# Fitting a nanobody to a bacterial anti-sigma factor antagonist

An arginine stands out from a helix of our target, a bacterial anti-sigma factor antagonist. Hydrophobic side chains lie beside its positive charge, and nearby loops add a tyrosine and several small polar residues. What should a nanobody offer such a surface?

The target sequence is: MELRTTLNDTEMTIALSGELNTLTSPKLAAEIAAHIERINSLIMDFKECDYVSSAGIRVLLSTFKTLKKKQGNMQLINIGENFKEVLDATGLDAVFGLI

The starting nanobody is: QVQLVESGGGLVQPGGSLRLSCAASGFPFRYFQMNWVRQPPGKGLEWVSGIGDITGVTTYADSVEGRFTIIRDNDKKMVYLQMTSLKTEDTAVYYCAKDNYFGDDPRDPEGLDISEGQGTQVTVSS

The predicted pose of the binder on its target:
């Protein structure tokens, strides 16, 4: 799992490469936690990350709730077919504003 | 709809072995951590073991570590609990549980999507 973080003022972009699973989700959570108080917008780029397990979804949902409470936003982009399948099956595509 | 169906329980003597099975359906199984929880007689639910998504990472309660092995088969959508060296304190109804991604701690039974079925009874008695 590789994370590439770009900061521009209060907007952060994280590009994920690899799988977001039980072993790798803590790395993402730590990267978000390091910046969350200073940002109001988070873009998550899944172009190179098509496997997202329930461990990964927990980090995304927790982050979404945190940003929403401070009137920020979180956007998921470049969602692949396998991750889309999980989002459809859980109804989280509506939660994340993808439909 | 999510369904979790447990089987394989029974009556065994102390020191015996059993293998529990859980058949899962209604969700994209390979993307979810799966767990076993148990309810001893007259007590609340306690978490027993968990197994990661495709990573296969396993975790165990201190009381069962070294004696129980959790196994998953993503192709068959099955979870197993291989129990050995059983003790009278292992007597309980055992339930299969799906990770509740809304909770903060996947090991907290209140934060798991536990089977709505009857579970499977394990009785360890002389």
């Amino acid at each position: 799992m590789e994370l590439r973080t770009t900061l521009n003022d209060t907007e952060m972009t994280i590009a994920l490469s690899g799988e977001l699973n039980t072993l790798t989700s803590p790395k993402l959570a730590a990267e978000i936690a390091a910046h969350i108080e200073r940002i109001n917008s988070l873009i998550m780029d899944f172009k190179e990350c098509d496997y997202v397990s329930s461990a990964g979804i927990r980090v995304l949902l927790s982050t979404f709730k945190t940003l929403k409470k401070k009137q920020g936003n979180m956007q998921l982009i470049n969602i692949g077919e396998n991750f889309k399948e999980v989002l459809d099956a859980t109804g989280l595509d509506a939660v994340f504003g993808l439909i | 709809q999510v369904q979790l169906v447990e089987s394989g329980g029974g009556l065994v003597q102390p020191g015996g072995s059993l293998r529990l099975s859980c058949a899962a359906s209604g969700f994209p199984f390979r993307y979810f951590q799966m767990n076993w929880v148990r309810q001893p007689p007259g007590k609340g639910l306690e978490w027993v073991s968990g197994i990661g998504d495709i990573t296969g990472v396993t975790t165990y309660a201190d009381s069962v570590e070294g004696r129980f092995t959790i196994i998953r088969d993503n192709d068959k959508k099955m979870v197993y609990l291989q129990m050995t060296s059983l003790k009278t304190e292992d007597t309980a109804v055992y339930y299969c549980a799906k990770d509740n991604y809304f909770g903060d701690d996947p090991r907290d039974p209140e934060g798991l999507d536990i089977s709505e079925g009857q579970g499977t009874q394990v009785t360890v008695s002389s």

Residues are numbered sequentially along each chain, without an antibody numbering scheme. All structures and outcomes here are computed predictions, untested by experiment. Each design mutates the baseline, meaning the best nanobody so far, and its mutations carry forward only if it outranks that baseline.

## 1. D53F

The binder's Asp53 hydrogen-bonds to the target's Thr22 and Ser53 and touches its Asn21. Does D53F favour or disfavour predicted binding?

It is predicted to disfavour binding. The variant has no reliable pose, probably because phenylalanine brings bulk to a polar spot and cannot replace the hydrogen bonds.

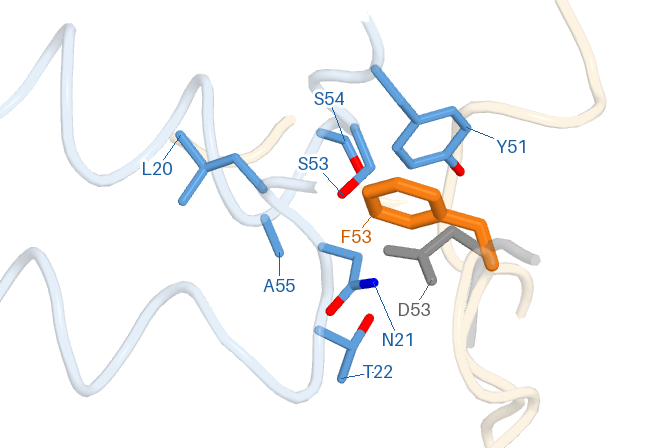
D53F laid onto the baseline pose near target Asn21, Thr22 and Ser53, with the old side chain gray, the new one orange and target residues blue. Only one of the repeated predictions is pictured each time, with dashes for its possible hydrogen bonds; only those that persist from model to model count as bonds in the text.

## 2. D99T and D104S

The binder's Asp99 forms a salt bridge with target Arg58 and a hydrogen bond with target Ser54, while its Asp104 only grazes the arginine. If we introduce D99T and D104S, should we expect improvement?

No, expect a decline, with no trustworthy placement on the target. Losing the salt bridge is a plausible cause, although either mutation could contribute.

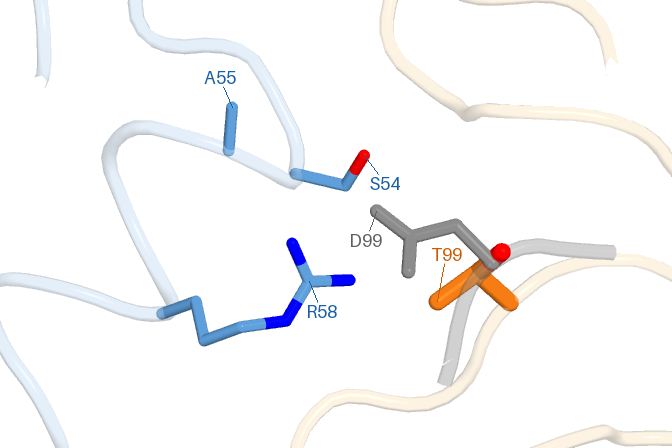
D99T beside target Ser54, Ala55 and Arg58.

## 3. I54F

The binder's Ile54 rests against target Tyr51 and hydrogen-bonds to it through the backbone. Is it true that, with I54F, the nanobody is no longer expected to bind as well as the baseline?

True, it is predicted to bind less well. Its pose becomes uncertain, perhaps because a rigid ring fits poorly in the space that isoleucine occupies.

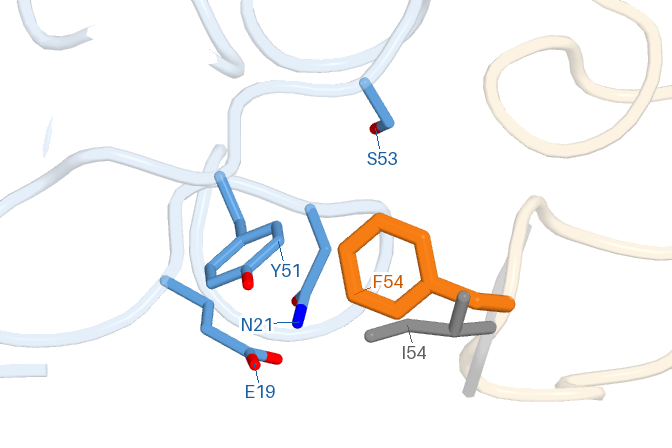
I54F near target Glu19, Asn21, Tyr51 and Ser53.

## 4. I54L

The same isoleucine, lying against target Tyr51, now becomes leucine. Would you anticipate a drop in predicted binding from I54L?

No, comparable binding is expected, and the baseline keeps Ile54. Leucine preserves both the packing and the backbone hydrogen bond, suggesting that aliphatic character and size matter more here than where the side chain branches.

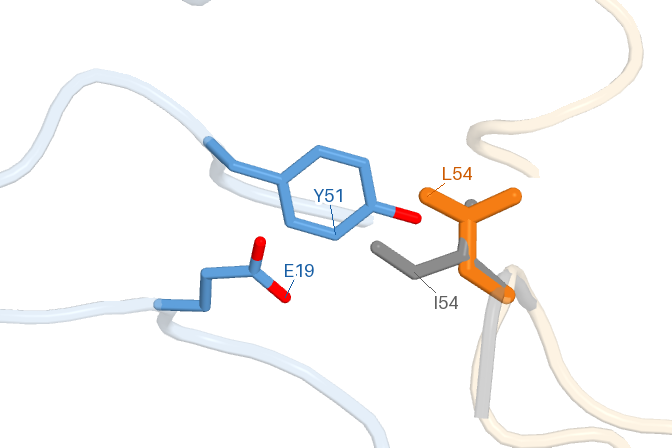
I54L beside target Glu19 and Tyr51.

## 5. Y31W

The binder's Tyr31 nestles among target Tyr51, Ser53 and Val86, and its backbone hydrogen-bonds to that of target Ser54. Does Y31W help or hinder modelled binding?

It hinders predicted binding, and no dependable pose emerges. Tryptophan is also aromatic, but its larger ring system may crowd this niche and disturb the backbone pairing.

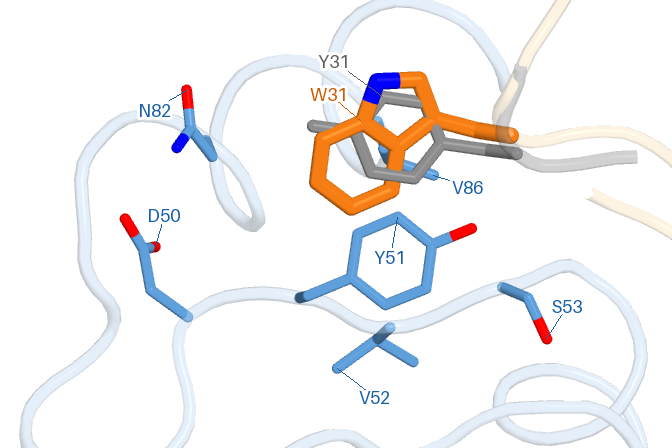
Y31W among target Tyr51, Ser53, Asn82 and Val86.

## 6. Y31W and N100D

This design again replaces binder Tyr31, next to target Tyr51, and also changes binder Asn100, whose backbone hydrogen-bonds to target Arg58. Should we expect Y31W with N100D to improve the nanobody?

No, a decline is expected, and the complex remains ill defined. Adding negative charge near the arginine apparently fails to offset the tryptophan, though the effect of N100D alone is unknown.

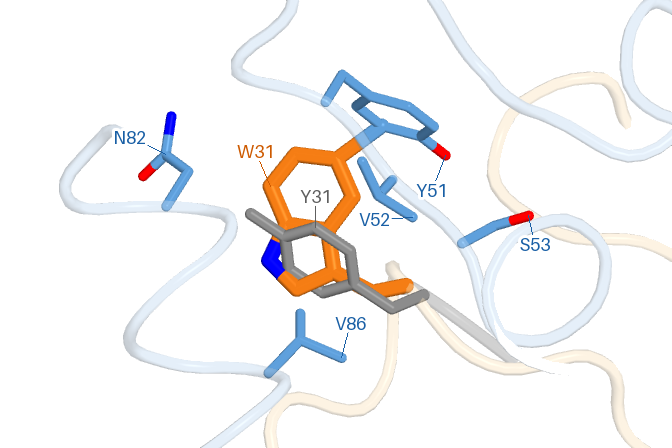
Y31W near target Tyr51, Val52, Ser53 and Val86.

## 7. F32N and Y101E

The binder's Phe32 touches target Ser54, and its Tyr101 lies across target Ser54, Ile57, Arg58, Thr90 and Leu92. True or false: with F32N and Y101E, computed binding falls below the baseline?

True, predicted binding is far weaker, with no convincing pose. Both rings give way to smaller polar groups, which likely sacrifices packing and puts a charge against hydrophobic residues. We cannot divide the blame between them.

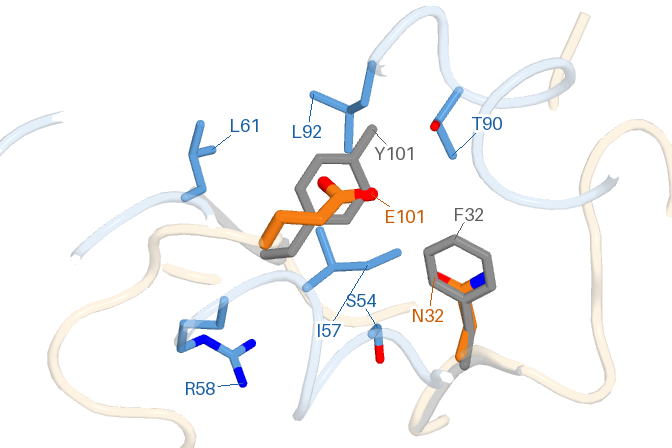
Y101E and F32N laid onto the baseline pose near target Ser54, Ile57, Arg58 and Leu92.

## 8. G52A and F102Y

The binder's Gly52 scarcely reaches target Thr22, and its Phe102 leans on target Leu61. Would you anticipate weaker predicted binding with G52A and F102Y?

No, better binding is predicted, and both mutations enter the baseline. Ala52 now sits against Thr22, Tyr102 keeps the Leu61 contact, and binder Phe32 gains contact with target Thr90. The added methyl may fill a small gap, while the added hydroxyl may suit a partly exposed ring. Neither mutation is tested alone.

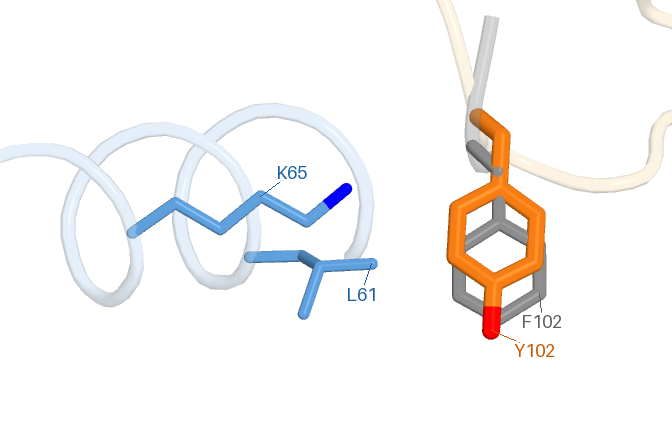
F102Y beside target Leu61 and Lys65.

## 9. D53Y and T55I

The binder's Asp53 hydrogen-bonds to target Thr22 and Ser53, and its Thr55 meets target Asn21 and Leu23. Do D53Y and T55I together favour or disfavour modelled binding?

They strongly disfavour it in the prediction, and the nanobody cannot be placed with confidence. As with D53F, a ring probably disrupts the aspartate's polar network, and the larger residue at 55 may add to the trouble.

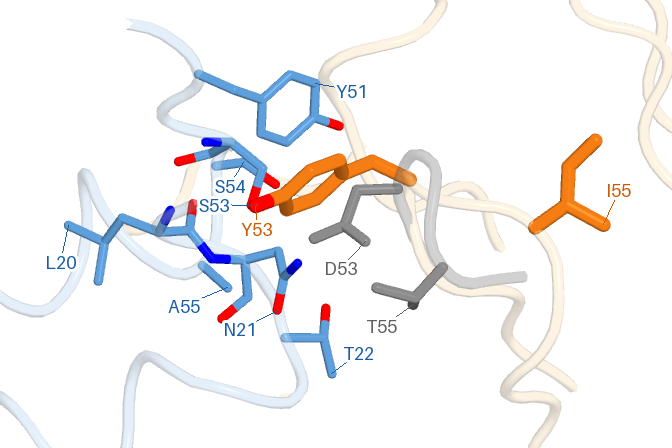
D53Y and T55I laid onto the baseline pose near target Asn21, Thr22 and Ser53.

## 10. D99N

The binder's Asp99 pairs with target Arg58 and hydrogen-bonds to target Ser54. If we introduce D99N, should we expect a better binder?

No, expect a steep decline, with no settled pose. Asparagine has nearly the shape of aspartate but lacks its charge, so the result points to the carboxylate and its salt bridge as the important feature.

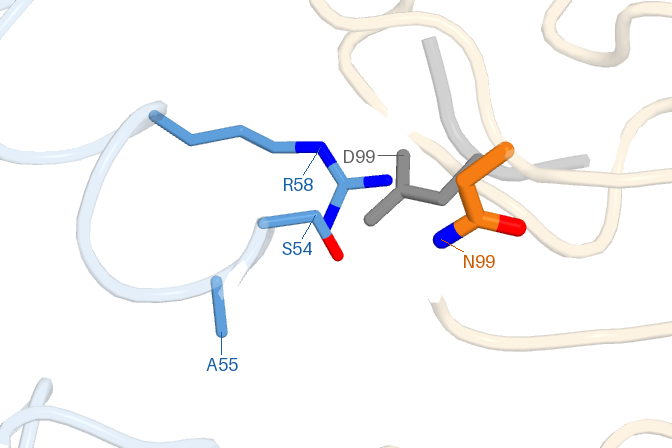
D99N beside target Ser54, Ala55 and Arg58.

## 11. Q33K

The binder's Gln33 hydrogen-bonds through its backbone to target Ser54. Is it true that, with Q33K, the nanobody is expected to bind less well?

True, and the predicted loss is large. No credible pose remains. A backbone contact does not by itself explain this, but lysine may place a poorly accommodated charge near the middle of the interface.

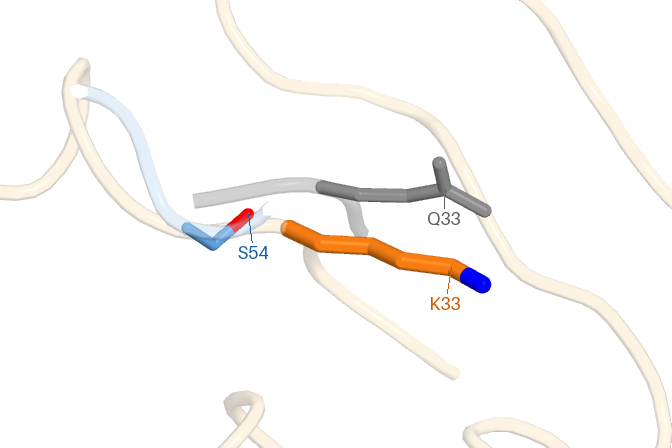
Q33K beside target Ser54.

## 12. D113E

The binder's Asp113 makes no lasting contact with the target. Would you anticipate that D113E, which lengthens the side chain and keeps its charge, weakens modelled binding?

No, far better binding is predicted, and D113E joins the baseline. Glu113 has no steady contact with the target either, so the contacts do not explain the gain. An indirect effect on the binding loop's shape is one possibility.

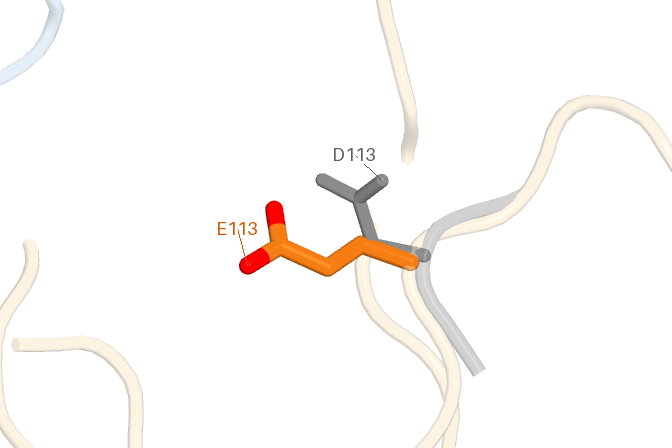
D113E, with no target residue close enough to be drawn.

## 13. I54D

The binder's Ile54 still lies against target Tyr51 and makes a backbone hydrogen bond to it. Does I54D favour or disfavour computed binding?

It is predicted to disfavour binding strongly. Asp54 finds hydrogen bonds to target Thr22 and Ser53, but the backbone bond to Tyr51 goes, and binder Phe32, Ala52 and Asp53 lose contact with target Ser54, Thr22 and Asn21, respectively. The adjacent aspartates may repel each other while competing for the same partners. New hydrogen bonds need not mean a better design.

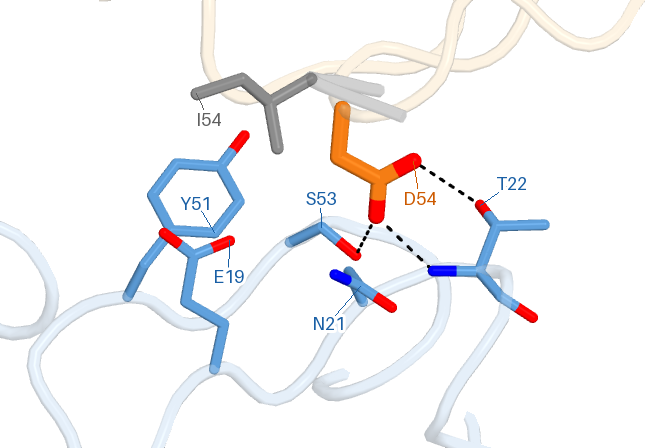
I54D among target Asn21, Thr22, Tyr51 and Ser53.

## 14. N100E

In the current baseline, the binder's Asn100 has no persistent target contact. Should we expect N100E to bring an improvement?

No, expect a decline. Glu100 also fails to engage the target steadily, so direct contacts offer no explanation. Another acid might unsettle a loop that is already rich in negative charge.

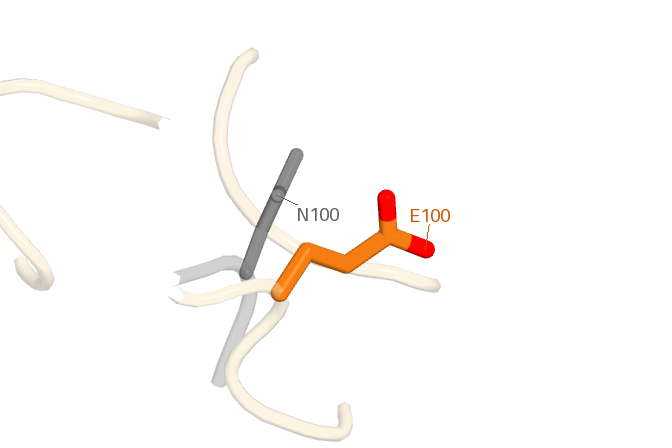
N100E, with no target residue near enough to show.

## 15. D53G and Y101A

The binder's Asp53 hydrogen-bonds to target Thr22 and Ser53, while its Tyr101 covers target Ile57, Arg58, Thr90 and Leu92. True or false: with D53G and Y101A, the nanobody no longer matches the baseline?

True, modelled binding is weaker. Gly53 only brushes the aspartate's former partners, and Ala101 still reaches Ile57 and Arg58 but loses Thr90 and Leu92. Elsewhere, backbone hydrogen bonds to target Tyr51 disappear. Both truncations plausibly contribute, despite some new packing nearby.

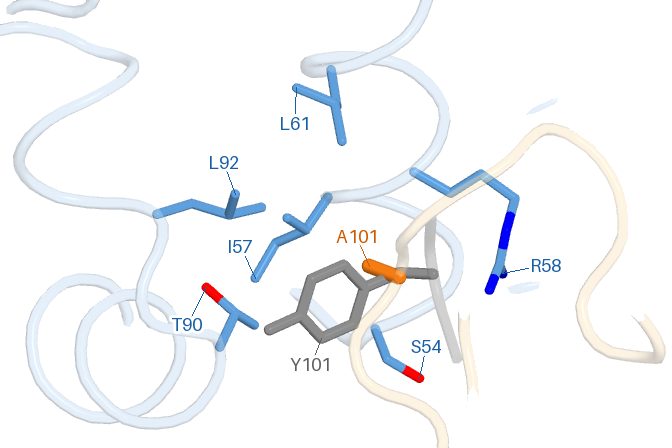
Y101A facing target Ile57, Arg58, Thr90 and Leu92.

## 16. T55V

The binder's Thr55 sits against target Asn21 and Leu23. Would you anticipate a fall in modelled binding from T55V, which swaps a hydroxyl for a methyl?

Yes, predicted binding is weaker. Valine touches the same residues, so the contacts leave the cause unclear. The hydroxyl may suit the surrounding water or the polar Asn21 better.

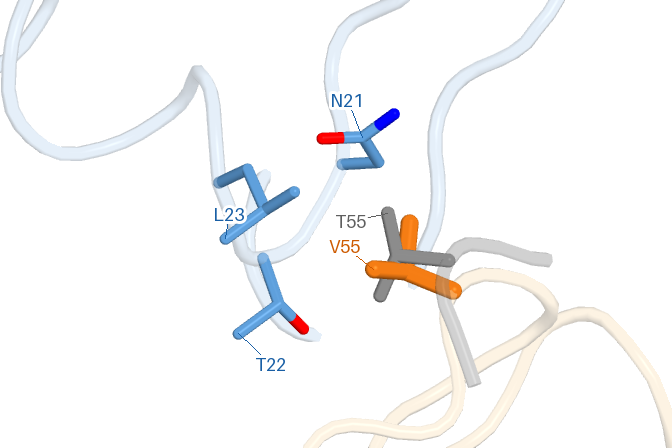
T55V beside target Asn21, Thr22 and Leu23.

## 17. V57I

The binder's Val57 makes a hydrophobic contact with target Leu23. Does V57I favour or disfavour modelled binding?

It is predicted to do neither, so Val57 stays. Isoleucine meets the same leucine, and its extra carbon seems to find nothing useful to cover.

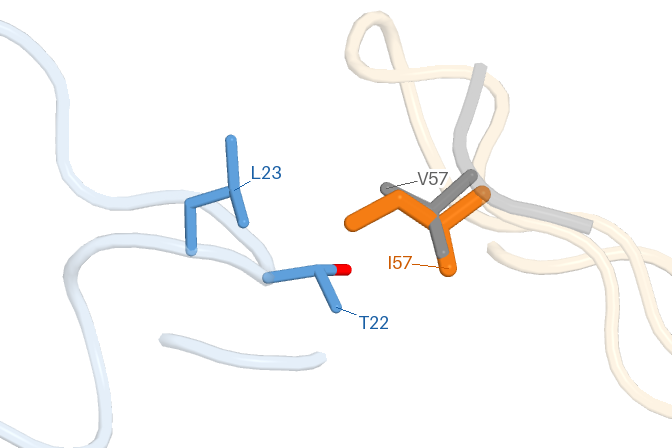
V57I beside target Thr22 and Leu23.

## 18. G103L

The binder's Gly103 offers a backbone hydrogen bond to target Arg58. If we introduce G103L, should we expect the nanobody to improve?

Yes, a large improvement is expected, and G103L enters the baseline. Leu103 keeps the backbone bond and adds no target contact of its own. Elsewhere, binder Pro28 reaches target Glu85, and binder Asp53 leaves target Asn21 to touch and hydrogen-bond to target Tyr51, which loses its bonds to the backbones of binder Arg30 and Ile54. Replacing a flexible glycine may steady the loop and adjust how the nanobody sits.

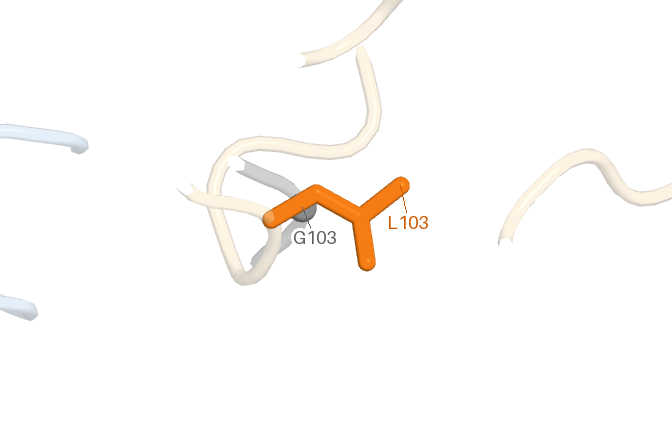
G103L, with no target residue close enough to appear.

## 19. Y101N and D104E

The binder's Tyr101 now spans target Ile57, Arg58, Leu61, Thr90 and Leu92, while its Asp104 skims target Arg58 and Ser62. Is it true that Y101N with D104E is expected to bind less well than the baseline?

True, predicted binding is much weaker. Asn101 touches only target Ser54 and Ile57, Glu104 hardly meets Arg58, and binder Asn100 loses the backbone bond it makes to that arginine in this baseline. Uncovering the hydrophobic patch is the likelier cause, though D104E cannot be ruled out.

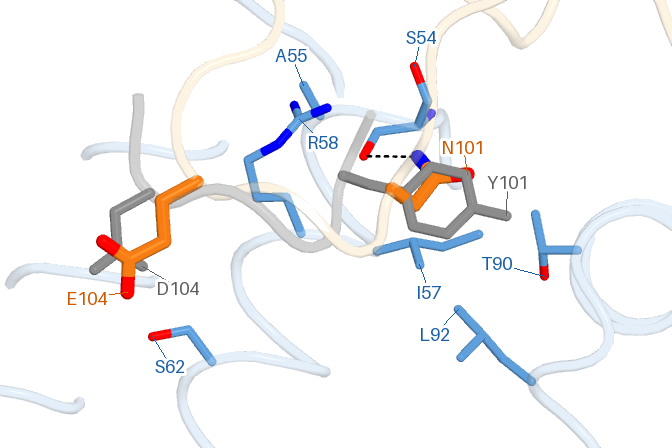
Y101N and D104E near target Ser54, Ile57, Arg58, Ser62 and Leu92.

## What this target wants from a binder

The best nanobody overall is design 18, which carries G52A, F102Y, G103L and D113E. It ranks far above the start and has a confidently predicted interface.

Its sequence is: QVQLVESGGGLVQPGGSLRLSCAASGFPFRYFQMNWVRQPPGKGLEWVSGIADITGVTTYADSVEGRFTIIRDNDKKMVYLQMTSLKTEDTAVYYCAKDNYYLDDPRDPEGLEISEGQGTQVTVSS

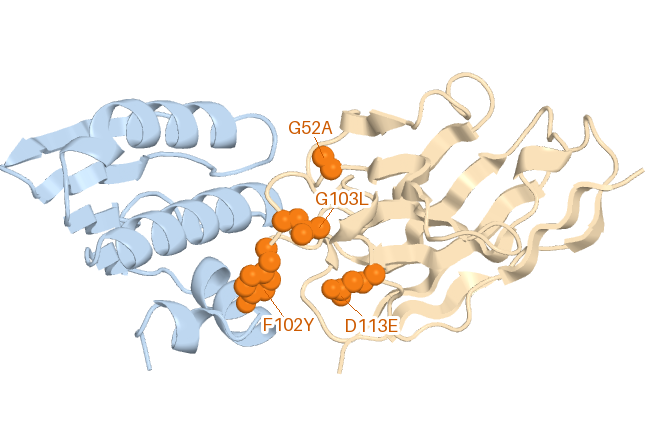
The whole final complex, with the target pale blue, the binder pale orange and the side chains that differ from the start as orange spheres.

The predictions favour aspartates as polar anchors: binder Asp53 against target Thr22, Tyr51 and Ser53, and binder Asp99 against target Ser54 and Arg58. Backbone hydrogen bonds to Ser54 and Arg58 reinforce them.

Around these anchors, they favour aromatic rings of suitable size. Binder Tyr31 fits against target Tyr51 and Val86, while binder Phe32, Tyr101 and Tyr102 cover the helical surface, although the evidence for those last three comes only from paired mutations. Facing the target's loops, the preferred binder residues are isoleucine or leucine at 54, threonine at 55, and valine or isoleucine at 57. In the binder, Ala52 and Tyr102 help as a pair, while Leu103 and Glu113 each bring a large predicted gain, apparently indirectly.

The predictions argue against removing either anchor's charge, putting rings at binder positions 53 or 54, enlarging Tyr31 to tryptophan or shrinking Tyr101. They also disfavour lysine at 33 and an extra acid at 54 or 100.